Fitting a minibinder to the YoeB toxin

The site considered here on YoeB, a toxin from Nitrospirota, mixed two kinds of chemistry. A helix displayed greasy phenylalanine and leucine side chains beside acidic ones, while a neighbouring strand offered backbone groups for hydrogen bonding. A binder had to cover the nonpolar surface without stranding the polar groups away from water.

Target sequence: MTEICTTATFDELFLKLPKKIQAKTEEKTRLFRENHFNPILRTEKLHPRGHDVWSFRVDVHYRIVFKFTGKDTVEFRFVGHYNQIYDYNIFRE

Starting minibinder, 93 residues: SNLLLKQFYLTLQLVQSKDPEIIFDNIKMKARQYYEKFAEKSGKEETKKFIDKMEELIEEYLDKKGLSPEDVKELKERAKKLMEELKKELENQ

A model of the two together, with the target as the first chain:
Amino acid sequence: MTEICTTATFDELFLKLPKKIQAKTEEKTRLFRENHFNPILRTEKLHPRGHDVWSFRVDVHYRIVFKFTGKDTVEFRFVGHYNQIYDYNIFRE
Amino acid sequence: SNLLLKQFYLTLQLVQSKDPEIIFDNIKMKARQYYEKFAEKSGKEETKKFIDKMEELIEEYLDKKGLSPEDVKELKERAKKLMEELKKELENQ
């Protein structure tokens, strides 16, 4: 199973989500933990290359952005509307 | 406050790991964050009660993680020491 850590930024963004989206995030995170490449999640690597930063879908509008920190360990860095992803320093080392 | 305690517990659950050091780092970071938020607007007596309630929530969180009994016991003891350190810091202010 995938181990999930979060940043302070992720936590703050999660708390601002509508309750329905918080619940859906919990549901999709459960699928992600079982298999981070579950086809339902549409997990994809973000550009630019070399940062190893990825996203998956919570629903049609909402995304989680994460970075691999080990083979089966990830750090969640953002959750929110896909239009806002690059408003945050998601590539920070 | 009941709202801050709900947020504390919710954000504890966002980190999903079985590694005791990752779990404790999460507890330490979030206990300090929420202690500081509450103490900023509250008296010492109310803040001591808040710290006690955080400890109760930490123990509930640890009981649900599916860890070995030895790990649960050790993490609860470390959390209790952390709460005592916060109370000591509070009294010295």
């Amino acid at each position: 199973m995938t181990e999930i850590c979060t940043t302070a930024t992720f936590d703050e963004l999660f708390l601002k989500l509508p309750k329905k989206i918080q619940a859906k995030t919990e549901e999709k995170t459960r699928l992600f933990r079982e298999n981070h490449f579950n086809p339902i999640l549409r997990t994809e690597k973000l550009h630019p290359r070399g940062h190893d930063v990825w996203s998956f879908r919570v629903d049609v509008h909402y995304r989680i952005v994460f970075k691999f920190t080990g083979k089966d360990t990830v750090e969640f860095r953002f959750v929110g509307h896909y239009n806002q992803i690059y408003d945050y320093n998601i590539f920070r080392e | 406050s009941n709202l801050l305690l709900k947020q504390f517990y919710l954000t504890l659950q966002l980190v999903q790991s079985k590694d005791p050091e990752i779990i404790f780092d999460n507890i330490k970071m979030k206990a300090r964050q929420y202690y500081e938020k509450f103490a900023e607007k509250s008296g010492k007596e109310e803040t001591k009660k808040f710290i006690d309630k955080m400890e109760e929530l930490i123990e509930e969180y640890l009981d649900k993680k599916g860890l070995s009994p030895e790990d649960v016991k050790e993490l609860k003891e470390r959390a209790k020491k952390l709460m005592e350190e916060l109370k000591k810091e509070l009294e010295n202010q």

Binding was never measured, and all structures and effects described here came from a structure prediction model.

Initially, Gln7, Leu10, Thr11 and Leu14 of the binder's first helix lay against the target helix. The following loop, with Val15, Gln16 and Ser17, met the target strand, and Lys30 reached over from the binder's second helix. Each variant was compared with its parent, the best design up to that point.

Ser17Gln was predicted to be strongly deleterious. In the binder's loop, the serine had hydrogen-bonded to the target's Glu3, whereas the glutamine variant could not be placed reliably on the target. Glutamine can donate hydrogen bonds too, but its longer reach may not have suited the spacing.

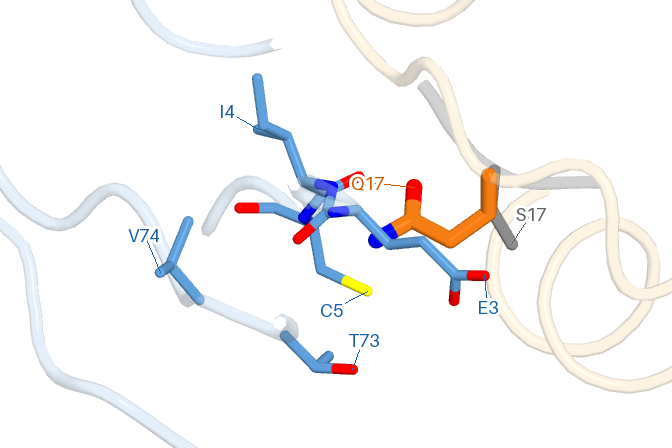
Ser17Gln near the target's Glu3, Ile4 and Cys5, with the old side chain gray, the new one orange and target residues blue. The close-ups each come from a single predicted structure, whose polar contacts are dashed; the text follows the consensus of the predictions, so the two can differ.

Gln16Met was predicted to bind worse. This loop glutamine had formed a backbone-to-backbone hydrogen bond with the target's Ile4 and rested against Ile4 and Arg33. With methionine, the binding mode became uncertain. Methionine has the same backbone groups, so the contacts did not readily explain the loss.

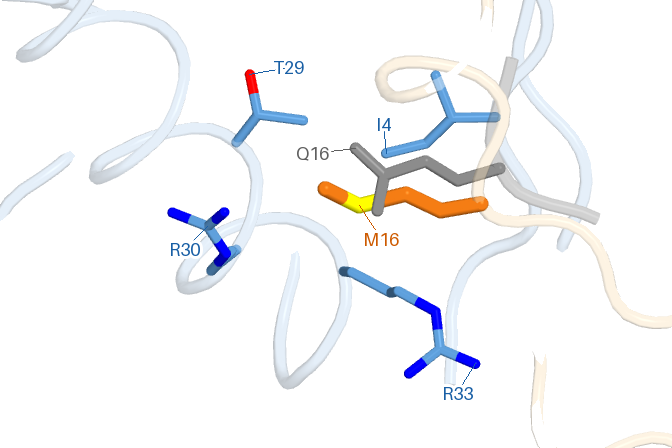
Gln16Met with the target's Ile4, Thr29 and Arg33.

Gln33Asn, in the binder's second helix, was predicted to be beneficial and became the parent. Neither the glutamine nor the shorter asparagine touched the target consistently, leaving no direct explanation for the gain.

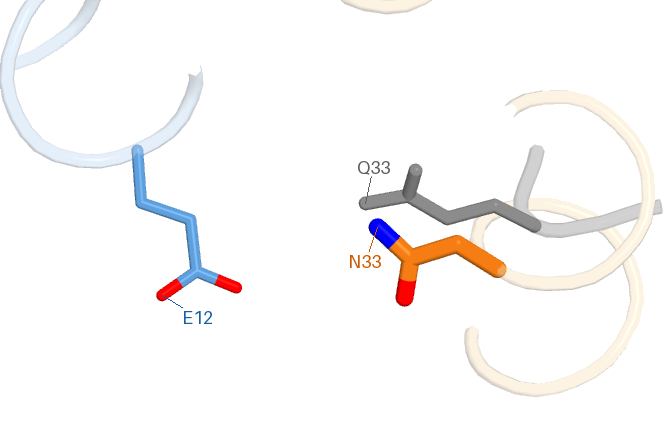
Gln33Asn with the target's Glu12.

For Ile22Leu, also in the second helix, the prediction was weaker binding. Isoleucine had only grazed the target's Glu3, Cys5 and Thr73, while leucine settled against Cys5. A firmer nonpolar contact was thus no guarantee of improvement, and Ile22 stayed.

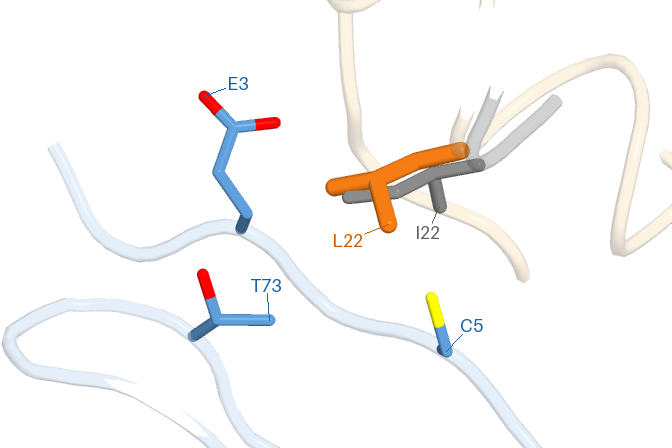
Ile22Leu with the target's Glu3, Cys5 and Thr73.

Leu14Val was predicted to bind much worse. From the first helix, leucine had nestled against the target's Phe10, Asp11 and Phe14, and the valine variant had no dependable placement. Valine is also hydrophobic but is shorter, so it probably could not cover the aromatic rings as well.

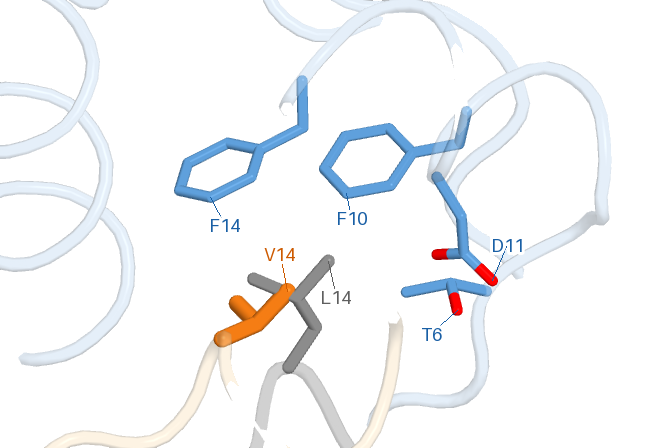
Leu14Val with the target's Phe10, Asp11 and Phe14.

Leu10Glu came out as strongly deleterious in the prediction. This leucine, one helical turn earlier, had covered the target's Phe14 and Leu15. With glutamate, the model found no convincing complex. The likely cost was pulling a carboxylate out of water and pressing it against side chains that could not compensate its charge.

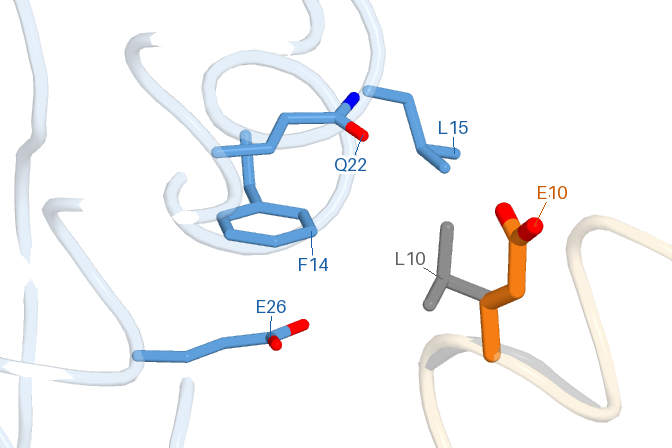
Leu10Glu, laid onto the earlier design's pose, with the target's Phe14 and Leu15.

With Leu14Asn, predicted binding fell sharply. The leucine's fit against the target's Phe10, Asp11 and Phe14 again gave way to an uncertain placement. Asparagine branches like leucine but is polar. Taken with the valine result, this suggested that the position needed both reach and hydrophobicity.

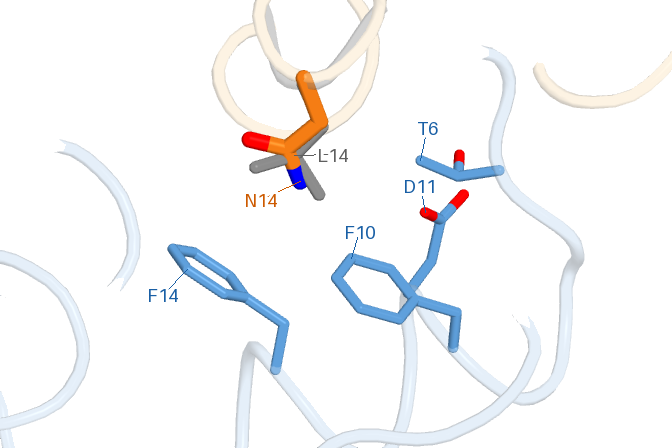
Leu14Asn, laid onto the earlier design's pose, with the target's Phe10, Asp11 and Phe14.

Ala39Lys was predicted to be deleterious. This second-helix position made no lasting contact with the target as either residue, but the binder's Leu14 lost its contact with the target's Asp11. The larger, charged side chain may have acted indirectly, by shifting how the binder sat.

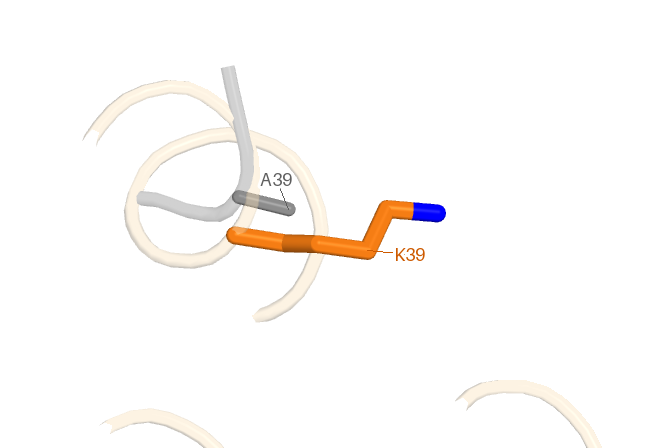
Ala39Lys, with no target residue close enough to be drawn.

Thr11Ala was predicted to bind far worse than the parent. The first-helix threonine had leaned on the target's Asp11 and Leu15, and with alanine the binder's position became doubtful. Although alanine favors helices, its lone methyl group probably left too much space unfilled.

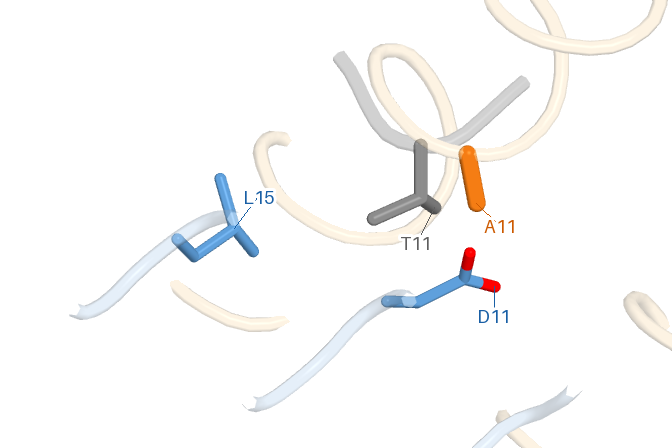
Thr11Ala with the target's Asp11 and Leu15.

Lys30Arg had a strongly deleterious predicted effect. In this parent, the second-helix lysine had formed a salt bridge with the target's Asp11 and a hydrogen bond to Thr6. Arginine kept the positive charge, yet gave no reliable complex. Its broad, flat guanidinium group may not have fitted where lysine's compact amino group served both partners.

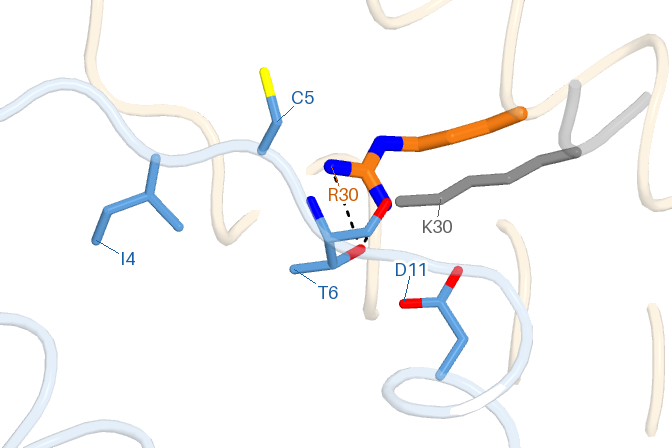
Lys30Arg with the target's Thr6 and Asp11.

Gln7Glu, in the first helix, was predicted to bind worse. Both side chains lay against the target's Leu15. Elsewhere the variant gained contacts, with the binder's Ser17 pressing against the target's Glu3, and the binder's Asn26 touching Cys5 and hydrogen-bonding to the Thr6 backbone. These gains did not explain the result, but a new charge beside a leucine, on a helix bearing acidic residues, may have outweighed them.

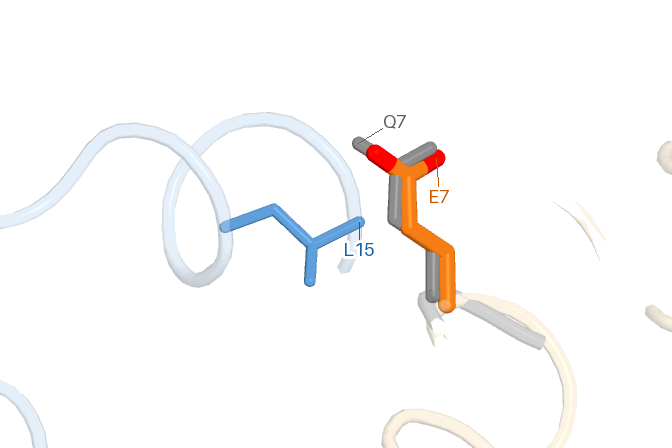
Gln7Glu with the target's Leu15.

Asp19Asn was predicted to bind better, and it was carried forward. This loop position only brushed the target's Glu3, before and after. Replacing a carboxylate with a similarly sized neutral amide plausibly eased repulsion from that glutamate, which would not require close contact.

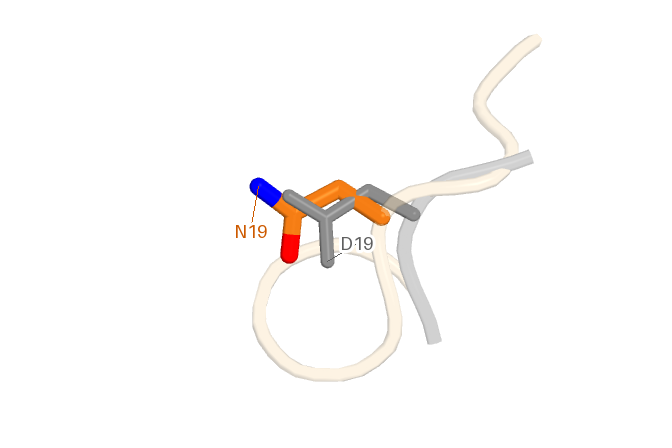
Asp19Asn, with no target residue close enough to be drawn.

Thr11Val was predicted to be beneficial and joined the parent. Valine kept threonine's contacts with the target's Asp11 and Leu15. The two residues have nearly the same branched shape, with a methyl replacing the hydroxyl. Valine therefore probably preserved the bulk that alanine lacked while offering Leu15 a greasier partner.

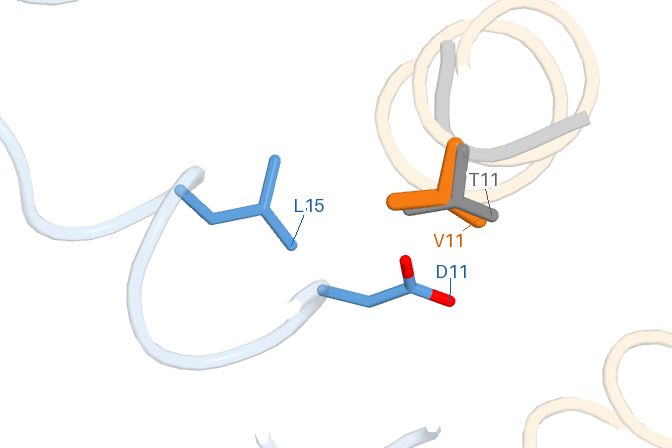
Thr11Val with the target's Asp11 and Leu15.

Lys30Thr was predicted to be highly deleterious. The lysine had linked the target's Thr6 and Asp11, and without it the model could not settle on a complex. Short, neutral threonine could not supply a salt bridge. Alongside the arginine result, this suggested that charge, length and tip shape mattered together.

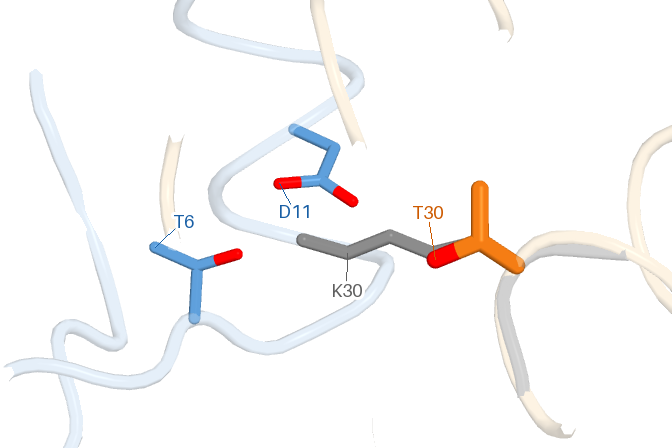
Lys30Thr, laid onto the earlier design's pose, with the target's Thr6 and Asp11.

Asn26Gln improved predicted binding and was kept. From the second helix, asparagine had only skimmed the target's Cys5 and Thr6. Glutamine lay against Cys5 and hydrogen-bonded to the backbone of Thr6. Its extra methylene apparently brought the same amide group within comfortable reach.

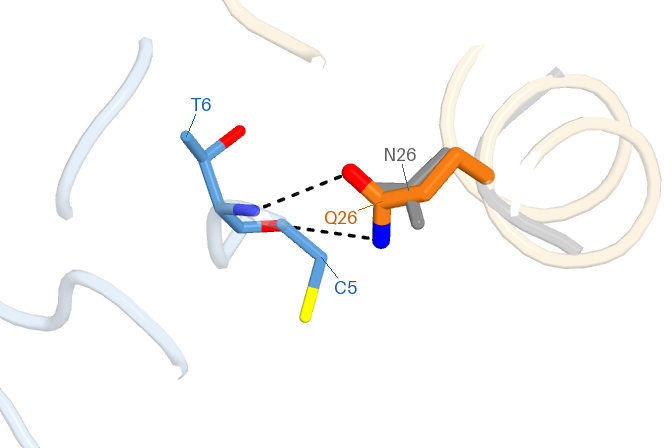
Asn26Gln with the target's Cys5 and Thr6.

Asn19Tyr was predicted to bind much worse. Asparagine had made only glancing contact with the target's Glu3, and tyrosine left the binder without a trustworthy placement. Both are neutral, so avoiding negative charge was evidently not enough. The large ring may have crowded the site or disturbed the loop.

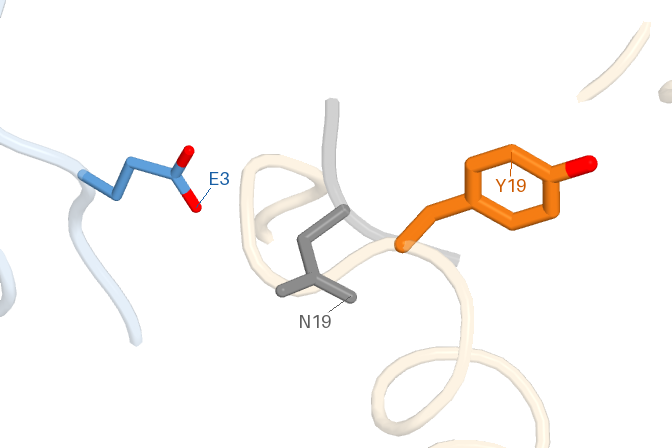
Asn19Tyr, laid onto the earlier design's pose, with the target's Glu3.

Gln16Val was predicted to be neutral, and the parent kept its glutamine. Valine retained the backbone hydrogen bond with the target's Ile4 and the contacts with Ile4 and Arg33, so the side-chain amide seemed dispensable. Valine's liking for extended backbone shapes might explain why it was tolerated when methionine was not, though the two were tested in different parents.

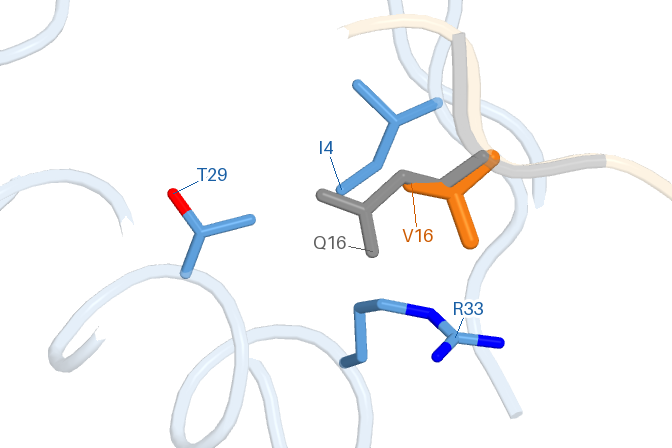
Gln16Val with the target's Ile4, Thr29 and Arg33.

The best design overall carried Thr11Val/Asp19Asn/Asn26Gln/Gln33Asn. It was predicted to bind far better than the starting design, and its interface was modelled with confidence. Among its contacts, the binder's Met29 rested against the target's Thr7, and the binder's Lys37 formed a salt bridge with Glu12, although neither position had been mutated.

Final sequence: SNLLLKQFYLVLQLVQSKNPEIIFDQIKMKARNYYEKFAEKSGKEETKKFIDKMEELIEEYLDKKGLSPEDVKELKERAKKLMEELKKELENQ

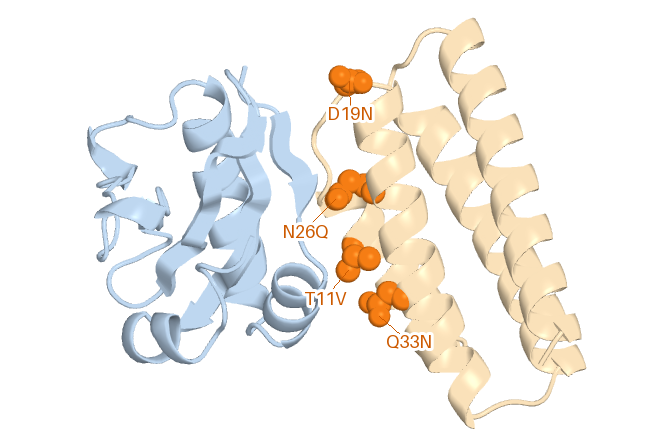
The final complex, with the target pale blue, the binder pale orange and side chains that differ from the start as orange spheres.

Against this target, the predictions favored a well-filled hydrophobic face on the binder's first helix. That meant leucines at positions 10 and 14 over the target's Phe10, Phe14 and Leu15, and valine at 11 against Leu15. Around this core, they favored closely fitted polar groups: lysine at binder position 30 for the target's Asp11 and Thr6, glutamine at 26 for the Thr6 backbone, and serine at 17 for Glu3. Binder position 16 paired its backbone with the target's Ile4 and accepted glutamine or valine. Position 19 did best with a small neutral amide, and asparagine was preferred at 33 for reasons that remained unclear.

The predictions disfavored negative charge at binder positions 7, 10 and 19, smaller side chains at 11 and 14, and bulkier ones at 17 and 19, along with methionine at 16 and lysine at 39. Even conservative swaps, such as arginine for Lys30 or leucine for Ile22, lowered predicted binding, so a side chain's shape deserved as much attention as its chemical class.